# An antibody against the sulfur carrier subunit of molybdopterin synthase

A phenylalanine stands out in the C-terminal tail of this target, its large ring set between a pair of prolines and the small residues that end the chain. The protein is the sulfur carrier subunit of molybdopterin synthase from Actinomycetes, and the binder was an antibody Fv. All structures and binding outcomes described here were computed, not measured.

Target sequence: MAAPAVTVRYFAGARAAAGVDTETRTAGTLAELVEQVVAAHGERLERVLTACSFLVDGTQTRDRSLKLQPGVVVDVLPPFAGG

Starting design: VH: QVQLPESGPRLVKPSETLSLTCSVSGESISGSNLQWTWIRQHPGKGLEWIGNIEPDEPPKYSPSLKTRLTISIDTSKNQFYLRLNSATAADTAVYYCARIRLIPNYETNSVEYDAVWGQGTTVTVSS VL: DIVMTQSPLSLPVTPGEPASISCRSSQSLEDEFGGTYLDWYLQKPGQSPQLLIYLVSNRASGVPDRFSGSGSGTYFTLKISRVEAEDVGVYYCMQSTQIPPTFGQGTKVEIK

Folding the sequences together gives this model.
Amino acid sequence: MAAPAVTVRYFAGARAAAGVDTETRTAGTLAELVEQVVAAHGERLERVLTACSFLVDGTQTRDRSLKLQPGVVVDVLPPFAGG
Amino acid sequence: QVQLPESGPRLVKPSETLSLTCSVSGESISGSNLQWTWIRQHPGKGLEWIGNIEPDEPPKYSPSLKTRLTISIDTSKNQFYLRLNSATAADTAVYYCARIRLIPNYETNSVEYDAVWGQGTTVTVSS
Amino acid sequence: DIVMTQSPLSLPVTPGEPASISCRSSQSLEDEFGGTYLDWYLQKPGQSPQLLIYLVSNRASGVPDRFSGSGSGTYFTLKISRVEAEDVGVYYCMQSTQIPPTFGQGTKVEIK
Repeated sequence: MAAPAVTVRYFAGARAAAGVDTETRTAGTLAELVEQVVAAHGERLERVLTACSFLVDGTQTRDRSLKLQPGVVVDVLPPFAGG
Repeated sequence: QVQLPESGPRLVKPSETLSLTCSVSGESISGSNLQWTWIRQHPGKGLEWIGNIEPDEPPKYSPSLKTRLTISIDTSKNQFYLRLNSATAADTAVYYCARIRLIPNYETNSVEYDAVWGQGTTVTVSS
Repeated sequence: DIVMTQSPLSLPVTPGEPASISCRSSQSLEDEFGGTYLDWYLQKPGQSPQLLIYLVSNRASGVPDRFSGSGSGTYFTLKISRVEAEDVGVYYCMQSTQIPPTFGQGTKVEIK
């Protein structure tokens, strides 16, 4: 089955590590999305993502198995403190 | 408007437990992008971070206090708590709760911080 | 723990004149991801602290543009371009790059 198109927006340190502000990916779950962006942007983003929080259409989630609906926006936000 | 009144006993005897409540009004304690913090200010001295908690996360504690310290959240009461066991005179301070909200700026892909502090409550540890 | 050292500790000012407060950290406040977690707080007499500047140079909501922050690495500065009577109080820098977050000793700003 075709995975849905989703938008990823990177903030602060995640933006610096990804090298882009926003991109579109096709991923069925948050875990698949994370795998894709790490593969595309490298080890620095992988490390940053361990400290980041994720908003899926504005709602914070820690569940990487979460299914992503077509057209959702995933925001990648920095932690409150360094990390 | 968000308000964070602190409450609890103002006098605590040495070796007893210091217990404080931060009552959150004007927003939900379990919202996204929120950090709930305890800070104290010793008489005539500067500020000391105690610890914080984010919804659905384990708390983080100051290393110097962590063996005596518990921070917890009760979402049904919209409150979070400080519990500091084995109080000594060194724990005498004004105790503040605070909330940091992280606000994404979608035009610049940066974050903004919004901070609210409680009024503070004085706790004295004395015989 | 990262030690934060403020200078001066007491700063008498004349209204209308500029003021500057420095804050030095015992180690770099830049994290491995390029973030620098240095904030400034003001505690006015009889009040709780209020956030002035976050992430080195960003003014918190409602903070007048006469306040500015700058710096990098281990050295940071808060400037008030023209001090007003309402600016009196104790100014604190704070790092939150590492746990525990730590505060400077404070700088008491008062009208001379």

Residues are numbered sequentially along each chain, without an antibody numbering scheme. In the starting model, that phenylalanine, target F80, lay against heavy Q35, E54, I100 and L102. CDR-H3 also reached the strands carrying target F11 and L77, while the light chain met the end of the tail. Each variant was compared with the parent sequence, meaning the best design up to that point.

## Light S96D

With light S96D, no change in binding was expected. This CDR-L3 serine had made a backbone-to-backbone hydrogen bond with target G82. Aspartate kept it, rested against target A81 and hydrogen bonded to the backbone of G83. The added contacts brought no evident benefit, and serine stayed.

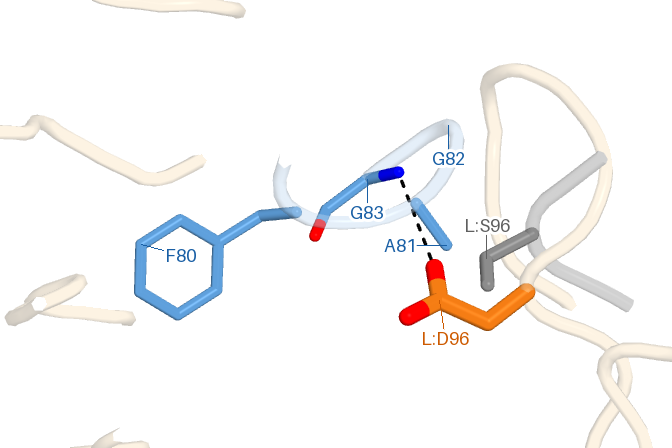
Light S96D beside target F80, A81, G82 and G83, with the old side chain in gray, the new one in orange and target residues in blue. Throughout, dashed lines are the polar contacts of just the one model drawn; only those that persist from model to model count as bonds in the text.

## Heavy L34I

The heavy L34I variant was expected to bind about as well as the parent sequence. Both isomers only grazed target F80 from CDR-H1, so moving the branch point probably mattered little. Heavy N33 lost its contact with target L55, and heavy E54 its contact with F80, at no apparent cost. Leucine was retained.

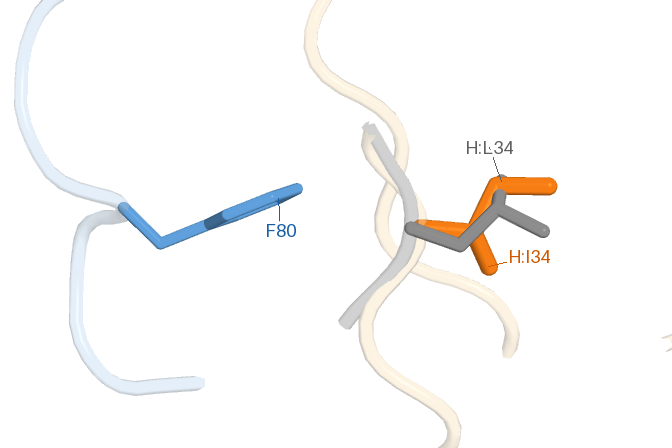
Heavy L34I near target F80.

## Heavy S32N

Heavy S32N was expected to make a stronger binder. The serine in CDR-H1 had hydrogen bonded to the backbone of target Q60. Asparagine preserved that bond, reached the backbone of target G58 as well, and lay against L55 and Q60. Its longer side chain ends in an amide that both donates and accepts hydrogen bonds, which plausibly suited this loop.

Elsewhere, heavy E54 gained a salt bridge to target R62 and heavy Y113 met F80, although heavy N33 left L55. This variant became the parent sequence.

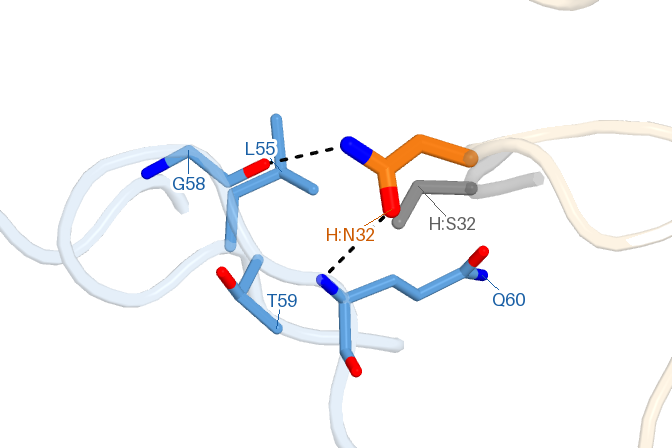
Heavy S32N with target L55, G58, T59 and Q60.

## Heavy E54P

A weaker binder was expected from heavy E54P. The CDR-H2 glutamate had paired with target R62 and leaned against F80, whereas the short, uncharged proline made no lasting contact. Heavy Y113 also parted from F80. These losses probably explained the decline, though proline may also have constrained the backbone. Glutamate was kept.

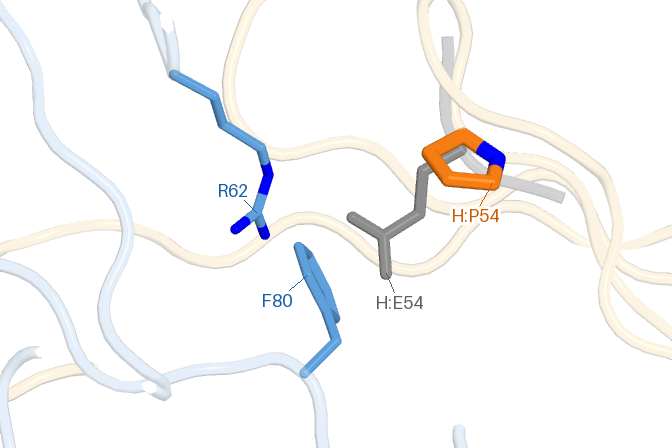
Heavy E54P with target R62 and F80.

## Heavy L102M

The variant carrying heavy L102M was expected to be a stronger binder. Leucine in CDR-H3 had rested on target P78 and F80, and methionine extended that contact to L77. A longer, unbranched side chain can bend along an uneven nonpolar surface, which may have improved the fit where strand meets tail. The mutation was carried forward.

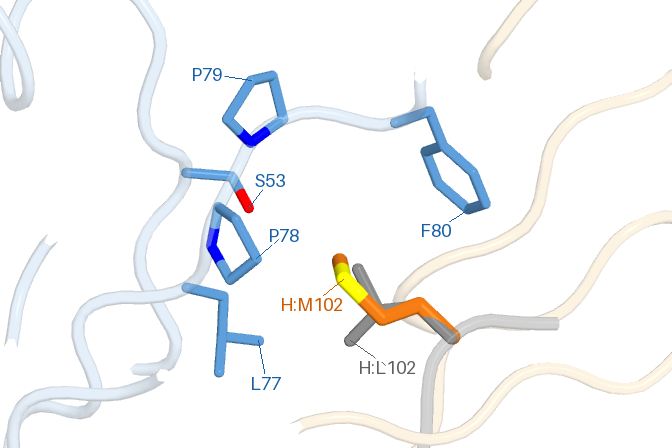
Heavy L102M with target S53, L77, P78, P79 and F80.

## Heavy E57W

Heavy E57W left the expected binding essentially unchanged. Tryptophan lay against target R62, as the CDR-H2 glutamate had, but could not form its salt bridge. Meanwhile, heavy V111 gained contact with target A12. An aromatic face can interact favorably with arginine and may have offset the lost charge pair. The mutation was not adopted.

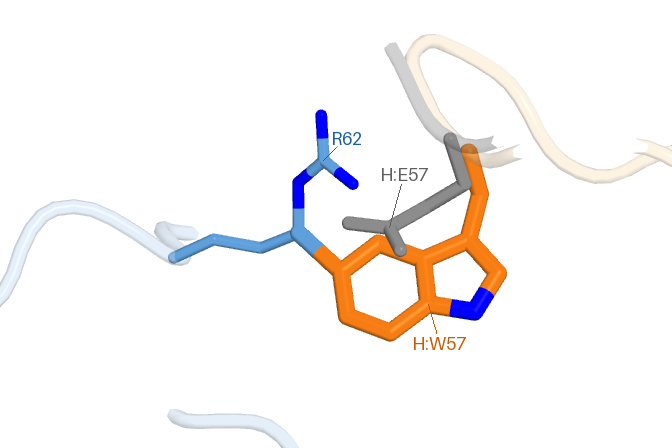
Heavy E57W beside target R62.

## Light S96M

Neither a stronger nor a weaker binder was expected from light S96M. Methionine added contact with target A81 and maintained the main-chain hydrogen bond to G82. That bond needs no particular side chain, which may explain why a nonpolar residue fared like an acidic one. Serine remained.

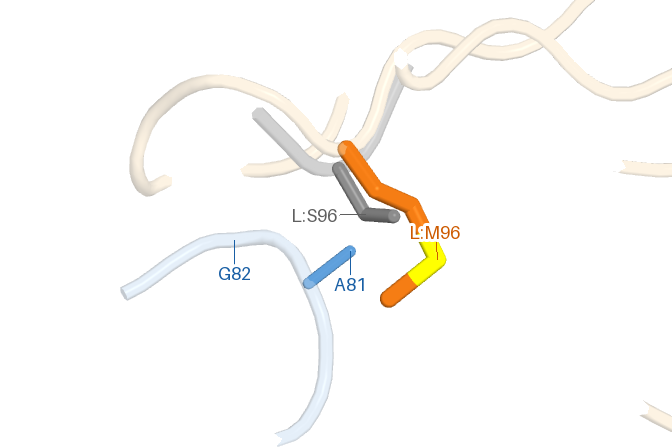
Light S96M with target A81 and G82.

## Heavy Y113N

With heavy Y113N, the antibody was expected to be a weaker binder. The tyrosine in CDR-H3 had pressed against target F80, but asparagine held no steady contact with the target. A small polar amide was probably a poor substitute for a broad ring beside the phenylalanine. The parent sequence kept its tyrosine.

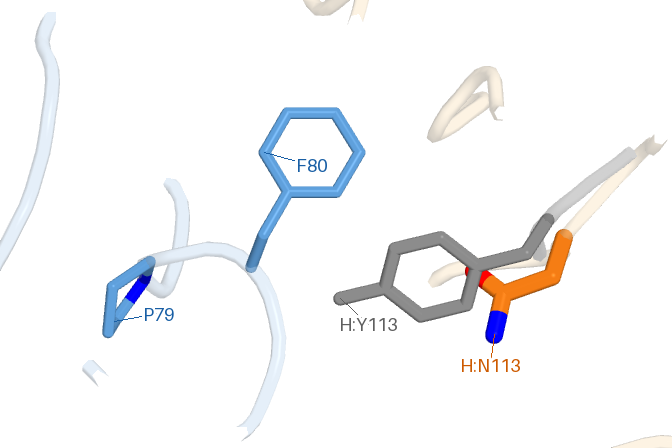
Heavy Y113N near target P79 and F80.

## Heavy P104F

Heavy P104F was expected to produce a far weaker binder. The CDR-H3 proline had sat against target F11 and L77, and phenylalanine touched these and P78. Other contacts appeared too: heavy Y106 met target L77, while heavy N109 and Y113 hydrogen bonded to the backbones of A12 and A81, respectively.

However, heavy N32 lost its contact with target L55 and its bonds to G58 and Q60. The bulky ring, or the loss of proline's rigidity, may have shifted the antibody enough to loosen CDR-H1. Proline was retained.

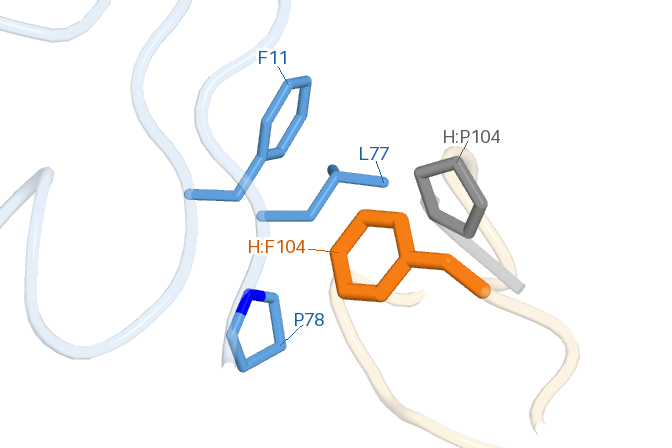
Heavy P104F with target F11, L77 and P78.

## Heavy N33L

For heavy N33L, the expectation was a stronger binder. In the parent sequence, this CDR-H1 asparagine offered only a main-chain hydrogen bond to target Q60. Leucine kept the bond and settled against target L55, L77 and F80, a hydrophobic patch likely better served by hydrocarbon than by an amide. Light F33 also gained contact with target P79, while heavy E54 lost touch with F80. This variant became the parent sequence.

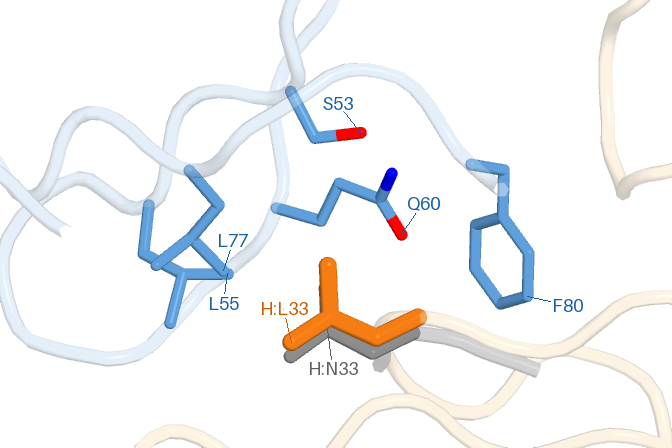
Heavy N33L with target S53, L55, Q60, L77 and F80.

## Heavy Y113F

The heavy Y113F variant was expected to be a comparable binder. Phenylalanine met target F80 as tyrosine had, heavy E54 returned to F80, and light Y37 hydrogen bonded to the backbone of target P79. Together with the asparagine variant, this suggested that the ring mattered and the hydroxyl was dispensable. Tyrosine stayed.

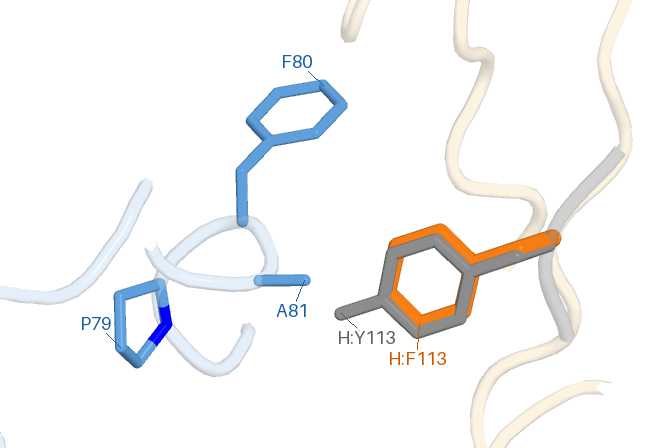
Heavy Y113F with target P79, F80 and A81.

## Heavy N109K

Expected binding held level with heavy N109K. Lysine gave up the CDR-H3 asparagine's hydrogen bond to the backbone of target Y10, but kept the main-chain bond to A12 and the contacts with R15 and D21. It also reached along target R9 and F11, and light Y37 bonded to the P79 backbone. Gains and losses may have balanced, and asparagine was kept.

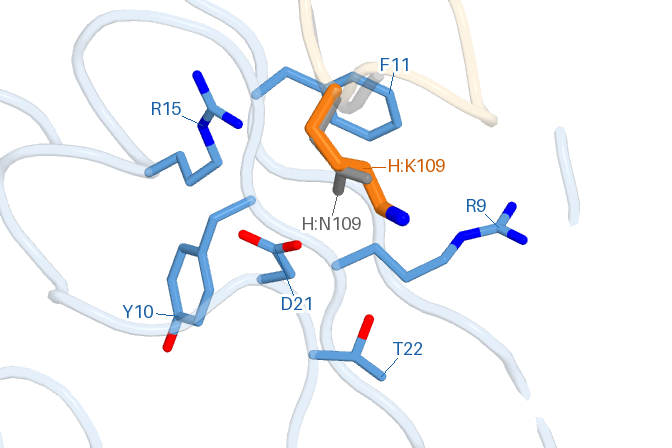
Heavy N109K with target R9, Y10, F11, R15, D21 and T22.

## Heavy P55F

No appreciable change in binding was expected for heavy P55F. Either residue at this CDR-H2 position engaged target R62 only through a main-chain hydrogen bond, so the new ring found no partner. Heavy Q35, light Y37 and light S96 gained hydrogen bonds to the backbone of the target's tail, without evident benefit. The mutation was set aside.

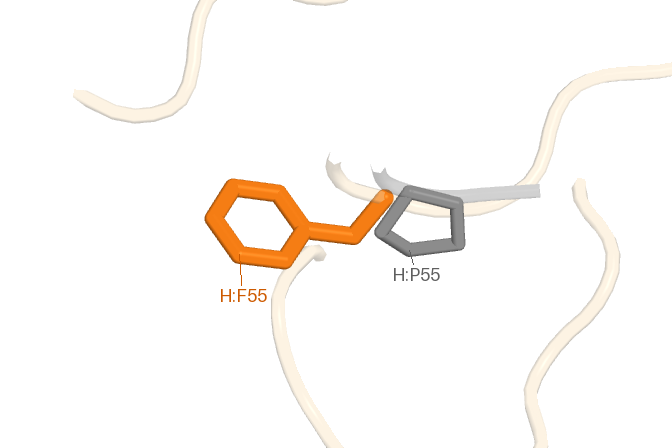
Heavy P55F, with no target residue close enough to be drawn.

## Heavy V111Y

Heavy V111Y was expected to yield a weaker binder. Tyrosine touched target A12 and P78, like the CDR-H3 valine before it, but heavy M102 lost contact with P78. Heavy E54 regained target F80, and heavy Y113 bonded to the A81 backbone. The larger ring may have crowded the methionine, although these mixed changes did not settle the cause. Valine remained.

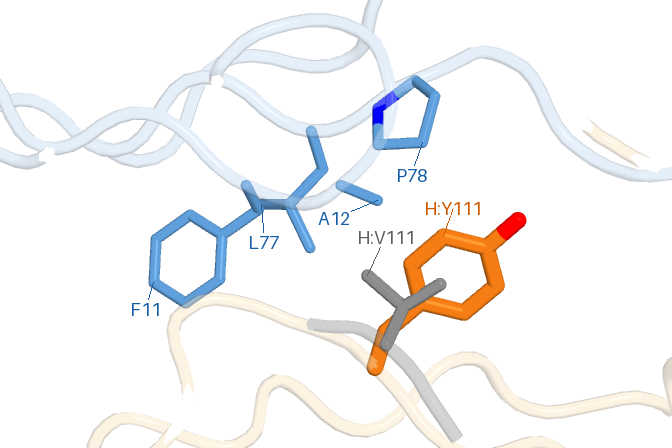
Heavy V111Y with target F11, A12, L77 and P78.

## Light S96K

The light S96K variant was expected to match the parent sequence in binding. Serine by now touched target A81 besides bonding to the G82 backbone, and lysine did the same, while heavy E54 regained contact with F80. Acidic, nonpolar and basic replacements had thus behaved alike, consistent with a position that acted mainly through its backbone. Serine was retained.

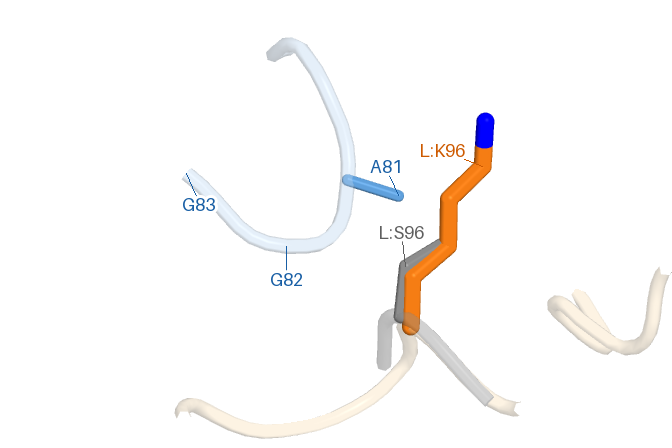
Light S96K with target A81, G82 and G83.

## What the target wants from a binder

The best design combined heavy S32N, L102M and N33L. It was expected to be a far stronger binder than the starting design, and its interface was predicted with confidence.

Final design: VH: QVQLPESGPRLVKPSETLSLTCSVSGESISGNLLQWTWIRQHPGKGLEWIGNIEPDEPPKYSPSLKTRLTISIDTSKNQFYLRLNSATAADTAVYYCARIRMIPNYETNSVEYDAVWGQGTTVTVSS VL: DIVMTQSPLSLPVTPGEPASISCRSSQSLEDEFGGTYLDWYLQKPGQSPQLLIYLVSNRASGVPDRFSGSGSGTYFTLKISRVEAEDVGVYYCMQSTQIPPTFGQGTKVEIK

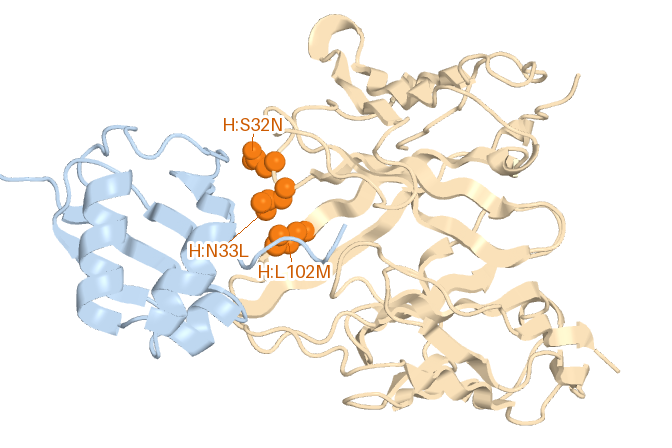
The whole final complex, with the target in pale blue, the binder in pale orange and the side chains that differ from the start as orange spheres.

The predictions favored nonpolar cover over target L55, L77, P78 and F80, supplied by leucine at heavy 33, flexible methionine at heavy 102 and an aromatic ring at heavy 113. Beside this patch, they favored asparagine at heavy 32, bonding to the backbone of target G58 and Q60, and glutamate at heavy 54, paired with target R62. Light 96 and heavy 34, 55, 57 and 109 tolerated the mutations tried but gained nothing from them.

The changes to avoid, by these predictions, were proline at heavy 54, a small polar residue at heavy 113, and bulky rings in place of the compact heavy V111 and, above all, P104. Extra contacts alone did not ensure stronger predicted binding: the favored mutations suited the local surface while leaving the rest of the interface largely in place.